# Fitting a nanobody to the helical face of a phage-related protein

This site on a bacterial phage-related protein posed a problem of mixed chemistry. A helix exposing glycines and nonpolar side chains lay near a basic patch and a strand, so a single nanobody faced greasy surface, charge and backbone hydrogen-bonding groups together.

Target sequence: MGDSRKRLKEFPKDVQVTMGGALMIAQYGGMADNVKPLKGFGSGVFEIVDRYDKNAYRLVYAVQIGEQIYVLHAFQKKSKQGISTPKADLDLIKRRYKDAQEAAKHDR

Starting nanobody (VHH): EVQLVESGGGLVQPGGSLTLSCAASGSDFSDLYMAWYRQAPGKKRELVAGISTESATLYMDSVKGRFTISRDNAKNSVYLQMNSLRAEDTAVYYCAAMLIDEIVKFYWGQGTLVTVSS

Computed backbone of the complex, before any changes:
């Protein structure tokens, strides 16, 4: 959603394939080893983490919206910011999650 | 709308080799992440290998070093070279295409059977 496709395409190619692999596993209800639930969103929102060249790359997706996978955000977290998601990215994910829930009602 | 047709499945002896092919139509192939999945009898379908739009590859640990995924964008095709085959590789193999847009769109082939048996 939003600029997530563009940001994902700007990631290193090895990061892109890791993110794609995790989404491929998610399609059958599984979780890749580098996926964890995103706290604060109930049971339907997940984060893929890939560490590459001293950076952490993240892609957040939702799976409980009309049996479709919505990519909510893709971003890079610099190594010195600690392990938690920055507030600005978290607020964006929250807004996009609400938008995805509304869009799923119309896409049915 | 993407259509996928697999070929190349069959019976092969343990230690043998086999090449699977998948032809895609109905969309711009260069925009598609391509993958091979497999489903053994009584088991869940699982990812085997994937290849990005820029030809970066990913392999599950069970096939690393034995299987090679490749793509030919001029032929709208993806391939799986399977070497050193084992009985546990017996499964129906499915070609898949993934397009990341507003939603993740997934397309499936009909599958091709690979049997590894003495």
């Amino acid at each position: 959603m939003g600029d997530s496709r563009k940001r994902l395409k700007e990631f290193p190619k090895d990061v892109q394939v890791t993110m794609g692999g995790a989404l491929m596993i998610a399609q059958y209800g599984g979780m890749a080893d580098n996926v964890k639930p995103l706290k604060g969103f109930g049971s339907g929102v997940f984060e893929i983490v890939d560490r590459y060249d001293k950076n952490a790359y993240r892609l957040v997706y939702a799976v409980q919206i009309g049996e479709q996978i919505y990519v909510l955000h893709a971003f890079q977290k610099k190594s010195k910011q600690g392990i938690s998601t920055p507030k600005a990215d978290l607020d964006l994910i929250k807004r996009r999650y609400k938008d995805a829930q509304e869009a799923a009602k119309h896409d049915r | 709308e993407v259509q996928l047709v697999e070929s190349g499945g069959g019976l092969v002896q343990p230690g043998g080799s086999l090449t699977l092919s998948c032809a895609a139509s109905g969309s711009d192939f260069s925009d598609l992440y391509m993958a091979w999945y497999r489903q053994a009898p009584g088991k869940k379908r699982e990812l085997v290998a994937g290849i990005s739009t820029e030809s970066a590859t990913l392999y599950m640990d069970s096939v690393k070093g034995r299987f090679t995924i490749s793509r030919d964008n001029a032929k709208n095709s993806v391939y799986l070279q399977m070497n050193s085959l084992r009985a546990e590789d017996t499964a129906v193999y499915y070609c898949a295409a993934m397009l990341i847009d507003e939603i993740v769109k997934f397309y499936w082939g009909q599958g091709t059977l690979v049997t590894v048996s003495s």

All structures were computer models, and the effects on binding were calculated from them rather than measured. Numbering runs sequentially along each chain and follows no antibody scheme. Each mutant was built on and compared with the incumbent, the best design up to that point.

## The face over the central helix

Y33I, in CDR1, was predicted to be very harmful. The tyrosine had rested against target G20 and M24, whereas the mutant could not be placed reliably. Glycine leaves a shallow hollow on a helix, which a short, branched isoleucine may have been unable to reach.

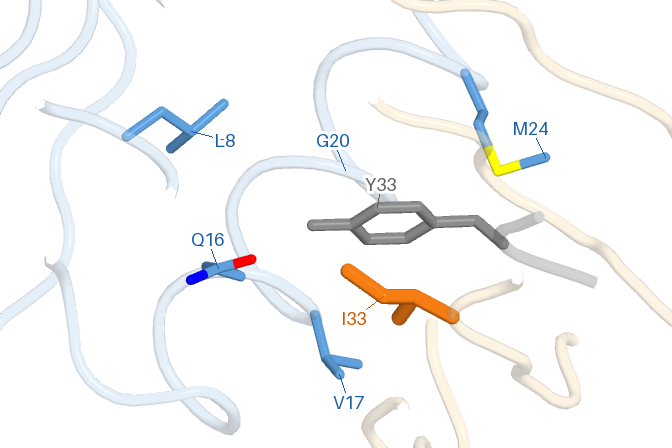
Y33I is shown near target Q16, G20 and M24, with the old side chain gray, the new one orange and target residues blue. Only one of the repeated predictions is pictured each time, with dashes for its possible hydrogen bonds; only those that persist from model to model count as bonds in the text.

Y33R+F106M left predicted binding about the same and was not kept. Arginine traded the contacts with target G20 and M24 for a hydrogen bond to the Q16 backbone, while methionine in CDR3 held target Q27 but lost M24. Binder L58 and M60 also picked up target G21 and I25, respectively, so gains may have offset losses.

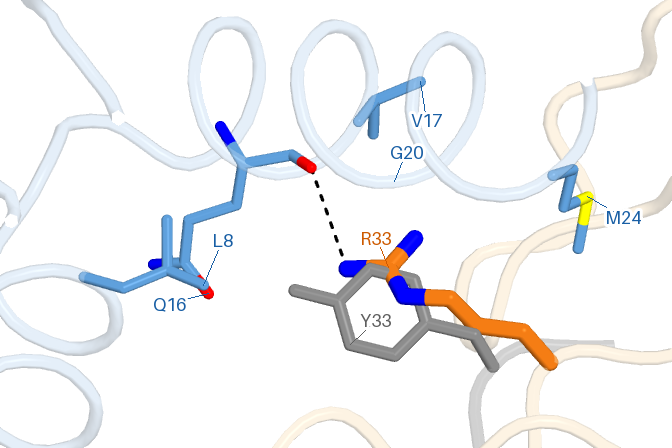
Y33R is shown with target L8, Q16, V17, G20 and M24.

The CDR2 pair A56Y+L58H was expected to reduce affinity. Binder A56 had sat against target K13 and V17, and L58 had only grazed V17 and G21. The mutant gave no dependable binding geometry. Crowding by the rings was plausible, but neither substitution could be blamed individually.

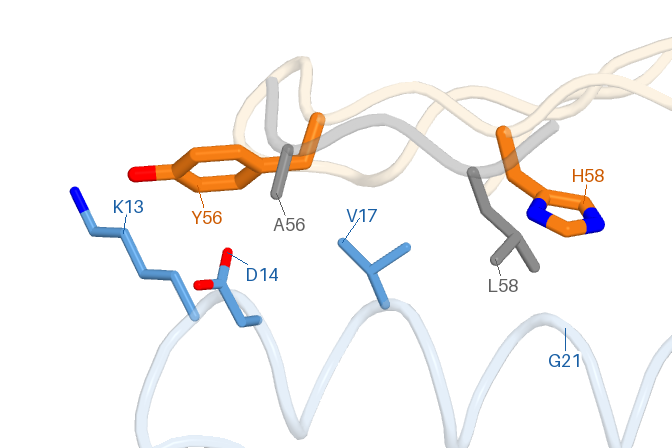
A56Y+L58H is shown beside target K13, D14, V17 and G21.

With M98N in CDR3, predicted binding was weaker. Methionine had lain across target G20, L23 and M24, and the mutant's placement was uncertain. A polar amide probably suited this patch poorly, since it would shed water with few hydrogen-bonding partners available.

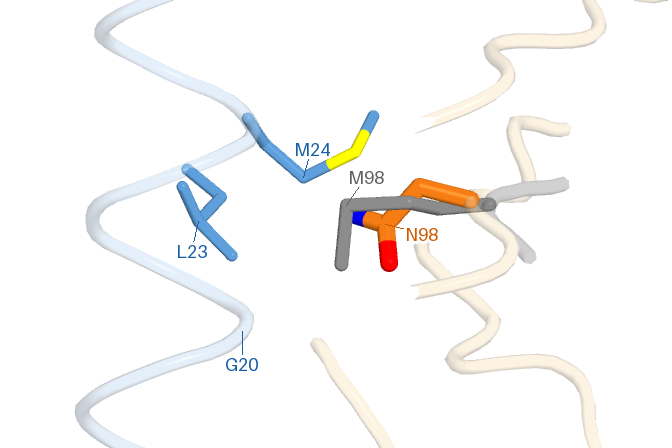
M98N is shown against target G20, L23 and M24.

F106L was predicted to be harmless but brought no gain, so the starting design remained the incumbent. Leucine kept the contact with target Q27 and gave up M24, and binder Y37 lost its hydrogen bond to the M24 backbone. The contacts did not explain why these losses were tolerated.

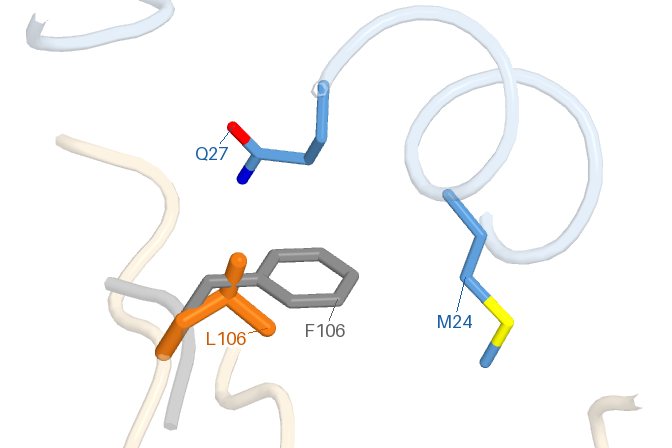
F106L is shown next to target M24 and Q27.

## CDR3 and the basic patch

L99Y was predicted to be helpful, and this mutant became the incumbent. Leucine had made no consistent contact, while tyrosine leaned on target R5, a sensible pairing because aromatic rings can stack with arginine. Hydrogen bonds also appeared from binder Y33 to the target Q16 backbone and between the backbones of binder E102 and target V71, suggesting a better-seated nanobody.

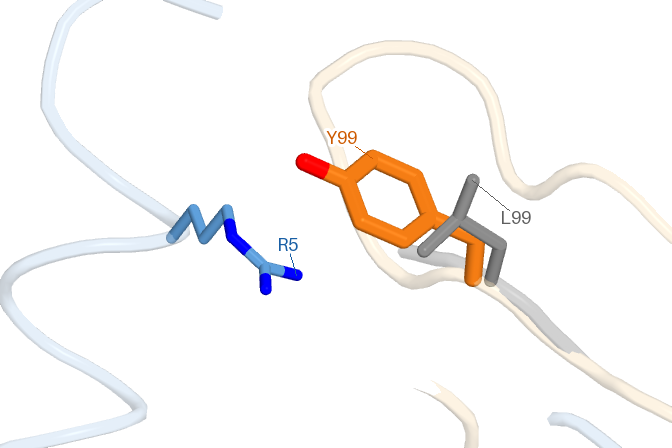
L99Y is shown beside target R5.

Y99P made predicted affinity far lower. The ring that had met target R5 was gone, and no trustworthy complex emerged. Proline also restricts the backbone and removes an amide hydrogen, which may have distorted CDR3.

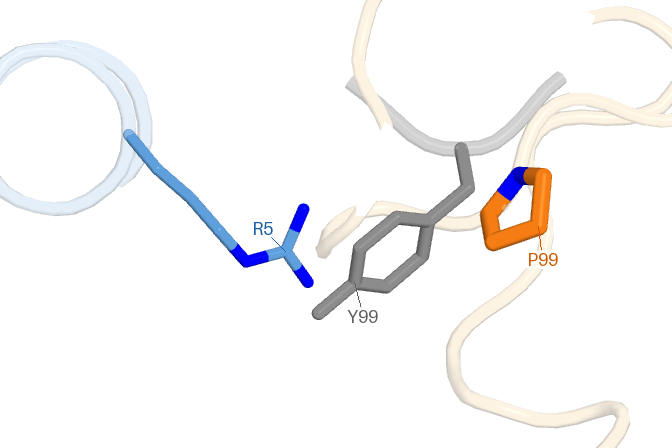
Y99P is shown near target R5, with the mutant overlaid on the earlier design's pose.

F106L, now on the L99Y background, was predicted to be harmful. As before, leucine retained target Q27 and lost M24, so the local contacts did not account for the different outcome. A substitution tolerated in one background could evidently carry a cost in another.

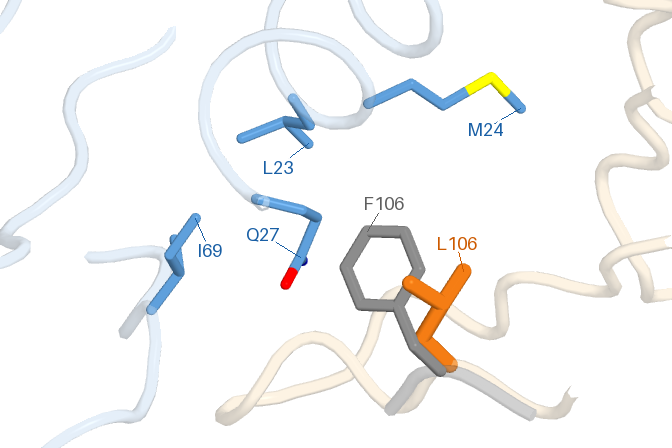
F106L is shown among target L23, M24, Q27 and I69.

For E54V+Y99K, predicted binding was much weaker. Valine in CDR2 touched target K13 as glutamate had, but without a complementary charge. Lysine made no lasting contact, and binder E102 lost both target M1 and its backbone bond to V71. Both substitutions made the binder more positive near basic target residues, a plausible penalty that could not be divided between them.

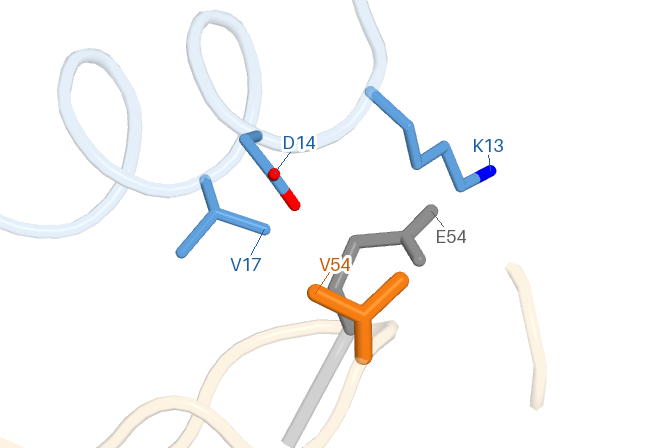
E54V is shown near target K13, D14 and V17, with the old binder overlaid on the new pose.

## The strand edge and the CDR1 rim

E102F in CDR3 was expected to enhance affinity and was carried forward with L99Y. Phenylalanine preserved the contact with target M1 and the backbone bond to V71, and added packing against target Y70, D99 and A100. The ring probably covered surface that glutamate had left open, and removing an acid near target D99 may also have helped.

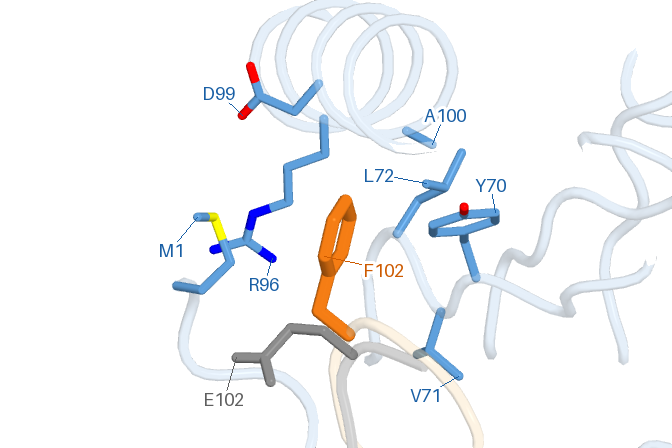
E102F is shown with target M1, Y70, V71, D99 and A100.

The CDR1 charge reversal D31K lowered predicted affinity. In the incumbent, aspartate had formed a salt bridge and a backbone hydrogen bond with target R5. Lysine merely brushed that arginine, consistent with repulsion between like charges.

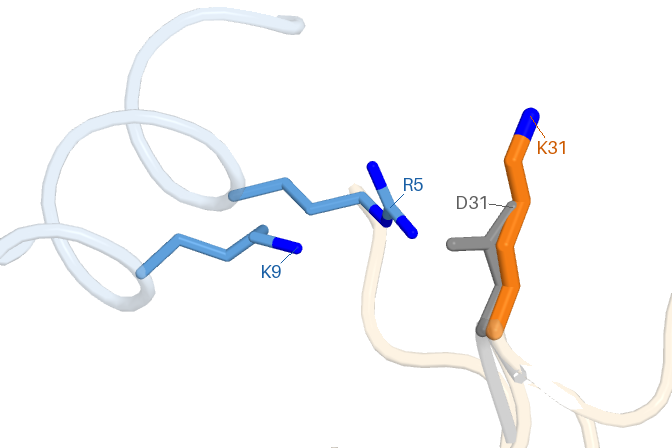
D31K is shown facing target R5 and K9.

F102P was expected to reduce affinity sharply. Proline kept target M1 and the backbone bond to V71, presumably through its carbonyl, but lost target Y70, D99 and A100. Nearby, binder I100 shifted from target L8 to V71. Retaining the backbone bond apparently could not make up for the missing ring and any strain in the loop.

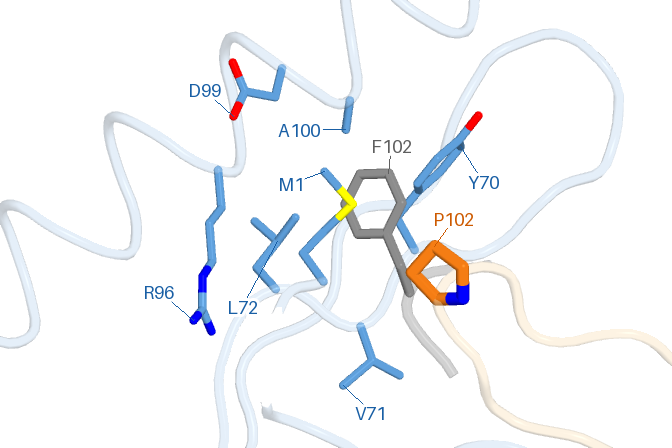
F102P is shown amid target M1, Y70, V71, D99 and A100.

Predicted affinity was essentially unchanged by I103V, and the incumbent kept isoleucine. Both side chains lay against target Q68 and Y70, which suggested that the extra carbon contributed little.

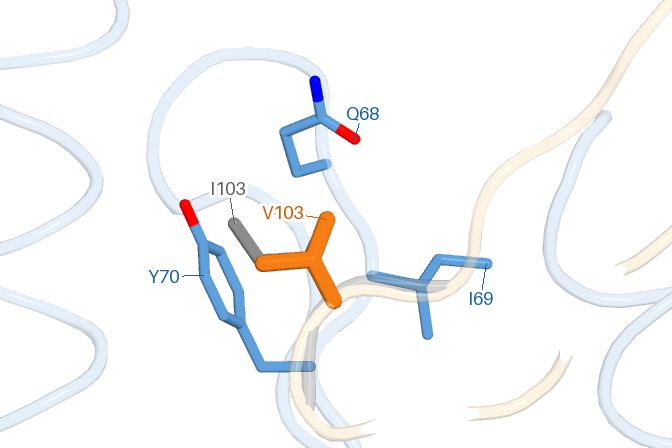
I103V is shown along target Q68, I69 and Y70.

## Where the basic patch meets the helix

D31E+M98V gave stronger predicted binding and became the incumbent. The longer glutamate kept the interactions with target R5 and added a salt bridge to K9. Valine retained target M24 while giving up G20 and L23, and binder D101 gained packing against R5. The new salt bridge was an attractive explanation, but neither substitution was tested alone.

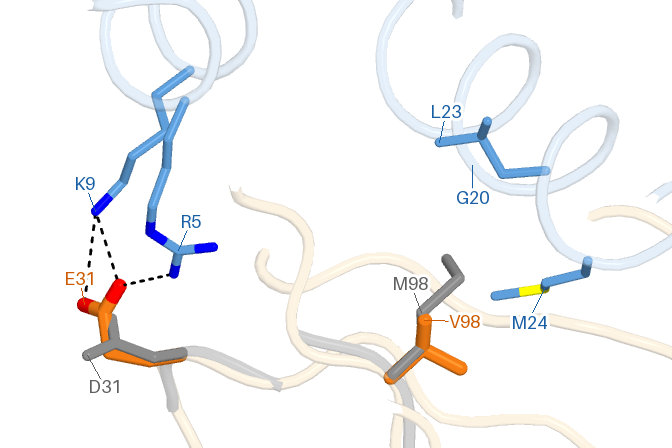
D31E+M98V is shown with target R5, K9, G20, L23 and M24.

Y99L+F106P was predicted to be severely harmful. It removed the rings that had contacted target R5 on one side of CDR3 and target M24 and Q27 on the other, and left no convincing bound arrangement. Lost packing and a backbone constrained by proline could both have contributed.

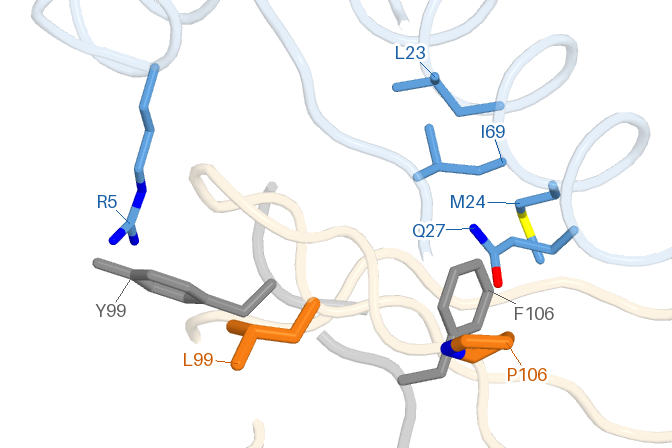
Y99L+F106P is shown near target R5, L23, M24, Q27 and I69.

With Y99Q, predicted affinity was lower, and the incumbent stood. Glutamine found no stable partner, and binder E31 and I100 lost their backbone hydrogen bonds to target R5, although binder D101 gained a salt bridge to it. The tyrosine may therefore have helped hold this arginine in position for its other partners.

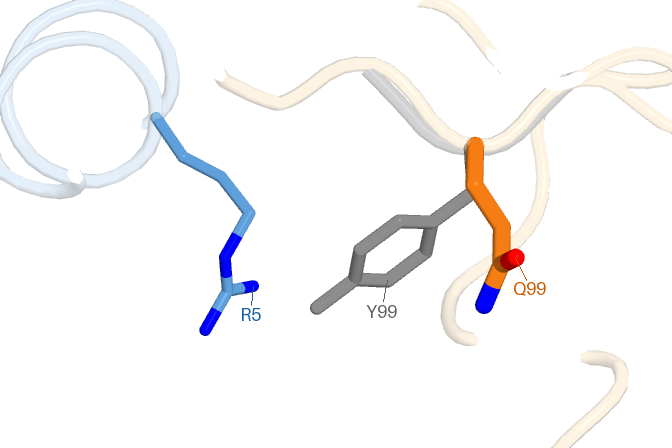
Y99Q is shown next to target R5.

## The interface as a whole

The best design overall was D31E+M98V+L99Y+E102F, with predicted binding far stronger than that of the start and a confidently modelled interface.

Final sequence: EVQLVESGGGLVQPGGSLTLSCAASGSDFSELYMAWYRQAPGKKRELVAGISTESATLYMDSVKGRFTISRDNAKNSVYLQMNSLRAEDTAVYYCAAVYIDFIVKFYWGQGTLVTVSS

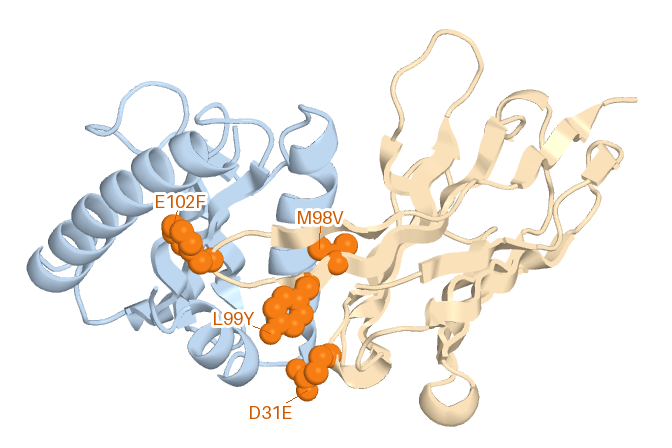
The whole final complex is shown with the target pale blue, the binder pale orange and the side chains that differ from the start as orange spheres.

The predictions favored a largely nonpolar cover over target M24, supplied by binder Y33, A35, Y37, L47, V98 and F106, with framework Y37, R45 and W108 against target Y28. The framework contacts were never varied, so their importance remained untested. Position 98 fared best in designs with a nonpolar residue, phenylalanine was the safest choice at 106, and position 33 seemed to need reach, as offered by tyrosine or possibly arginine.

At the basic patch, the predictions favored an acid at binder position 31 and tyrosine at 99, both engaging target R5. Along the strand, they favored backbone pairing through binder positions 102 and 104, an aromatic ring at 102, and either isoleucine or valine at 103. They argued against proline at the CDR3 positions tried, lysine near target R5, isoleucine at 33, asparagine at 98, and rings introduced together at 56 and 58.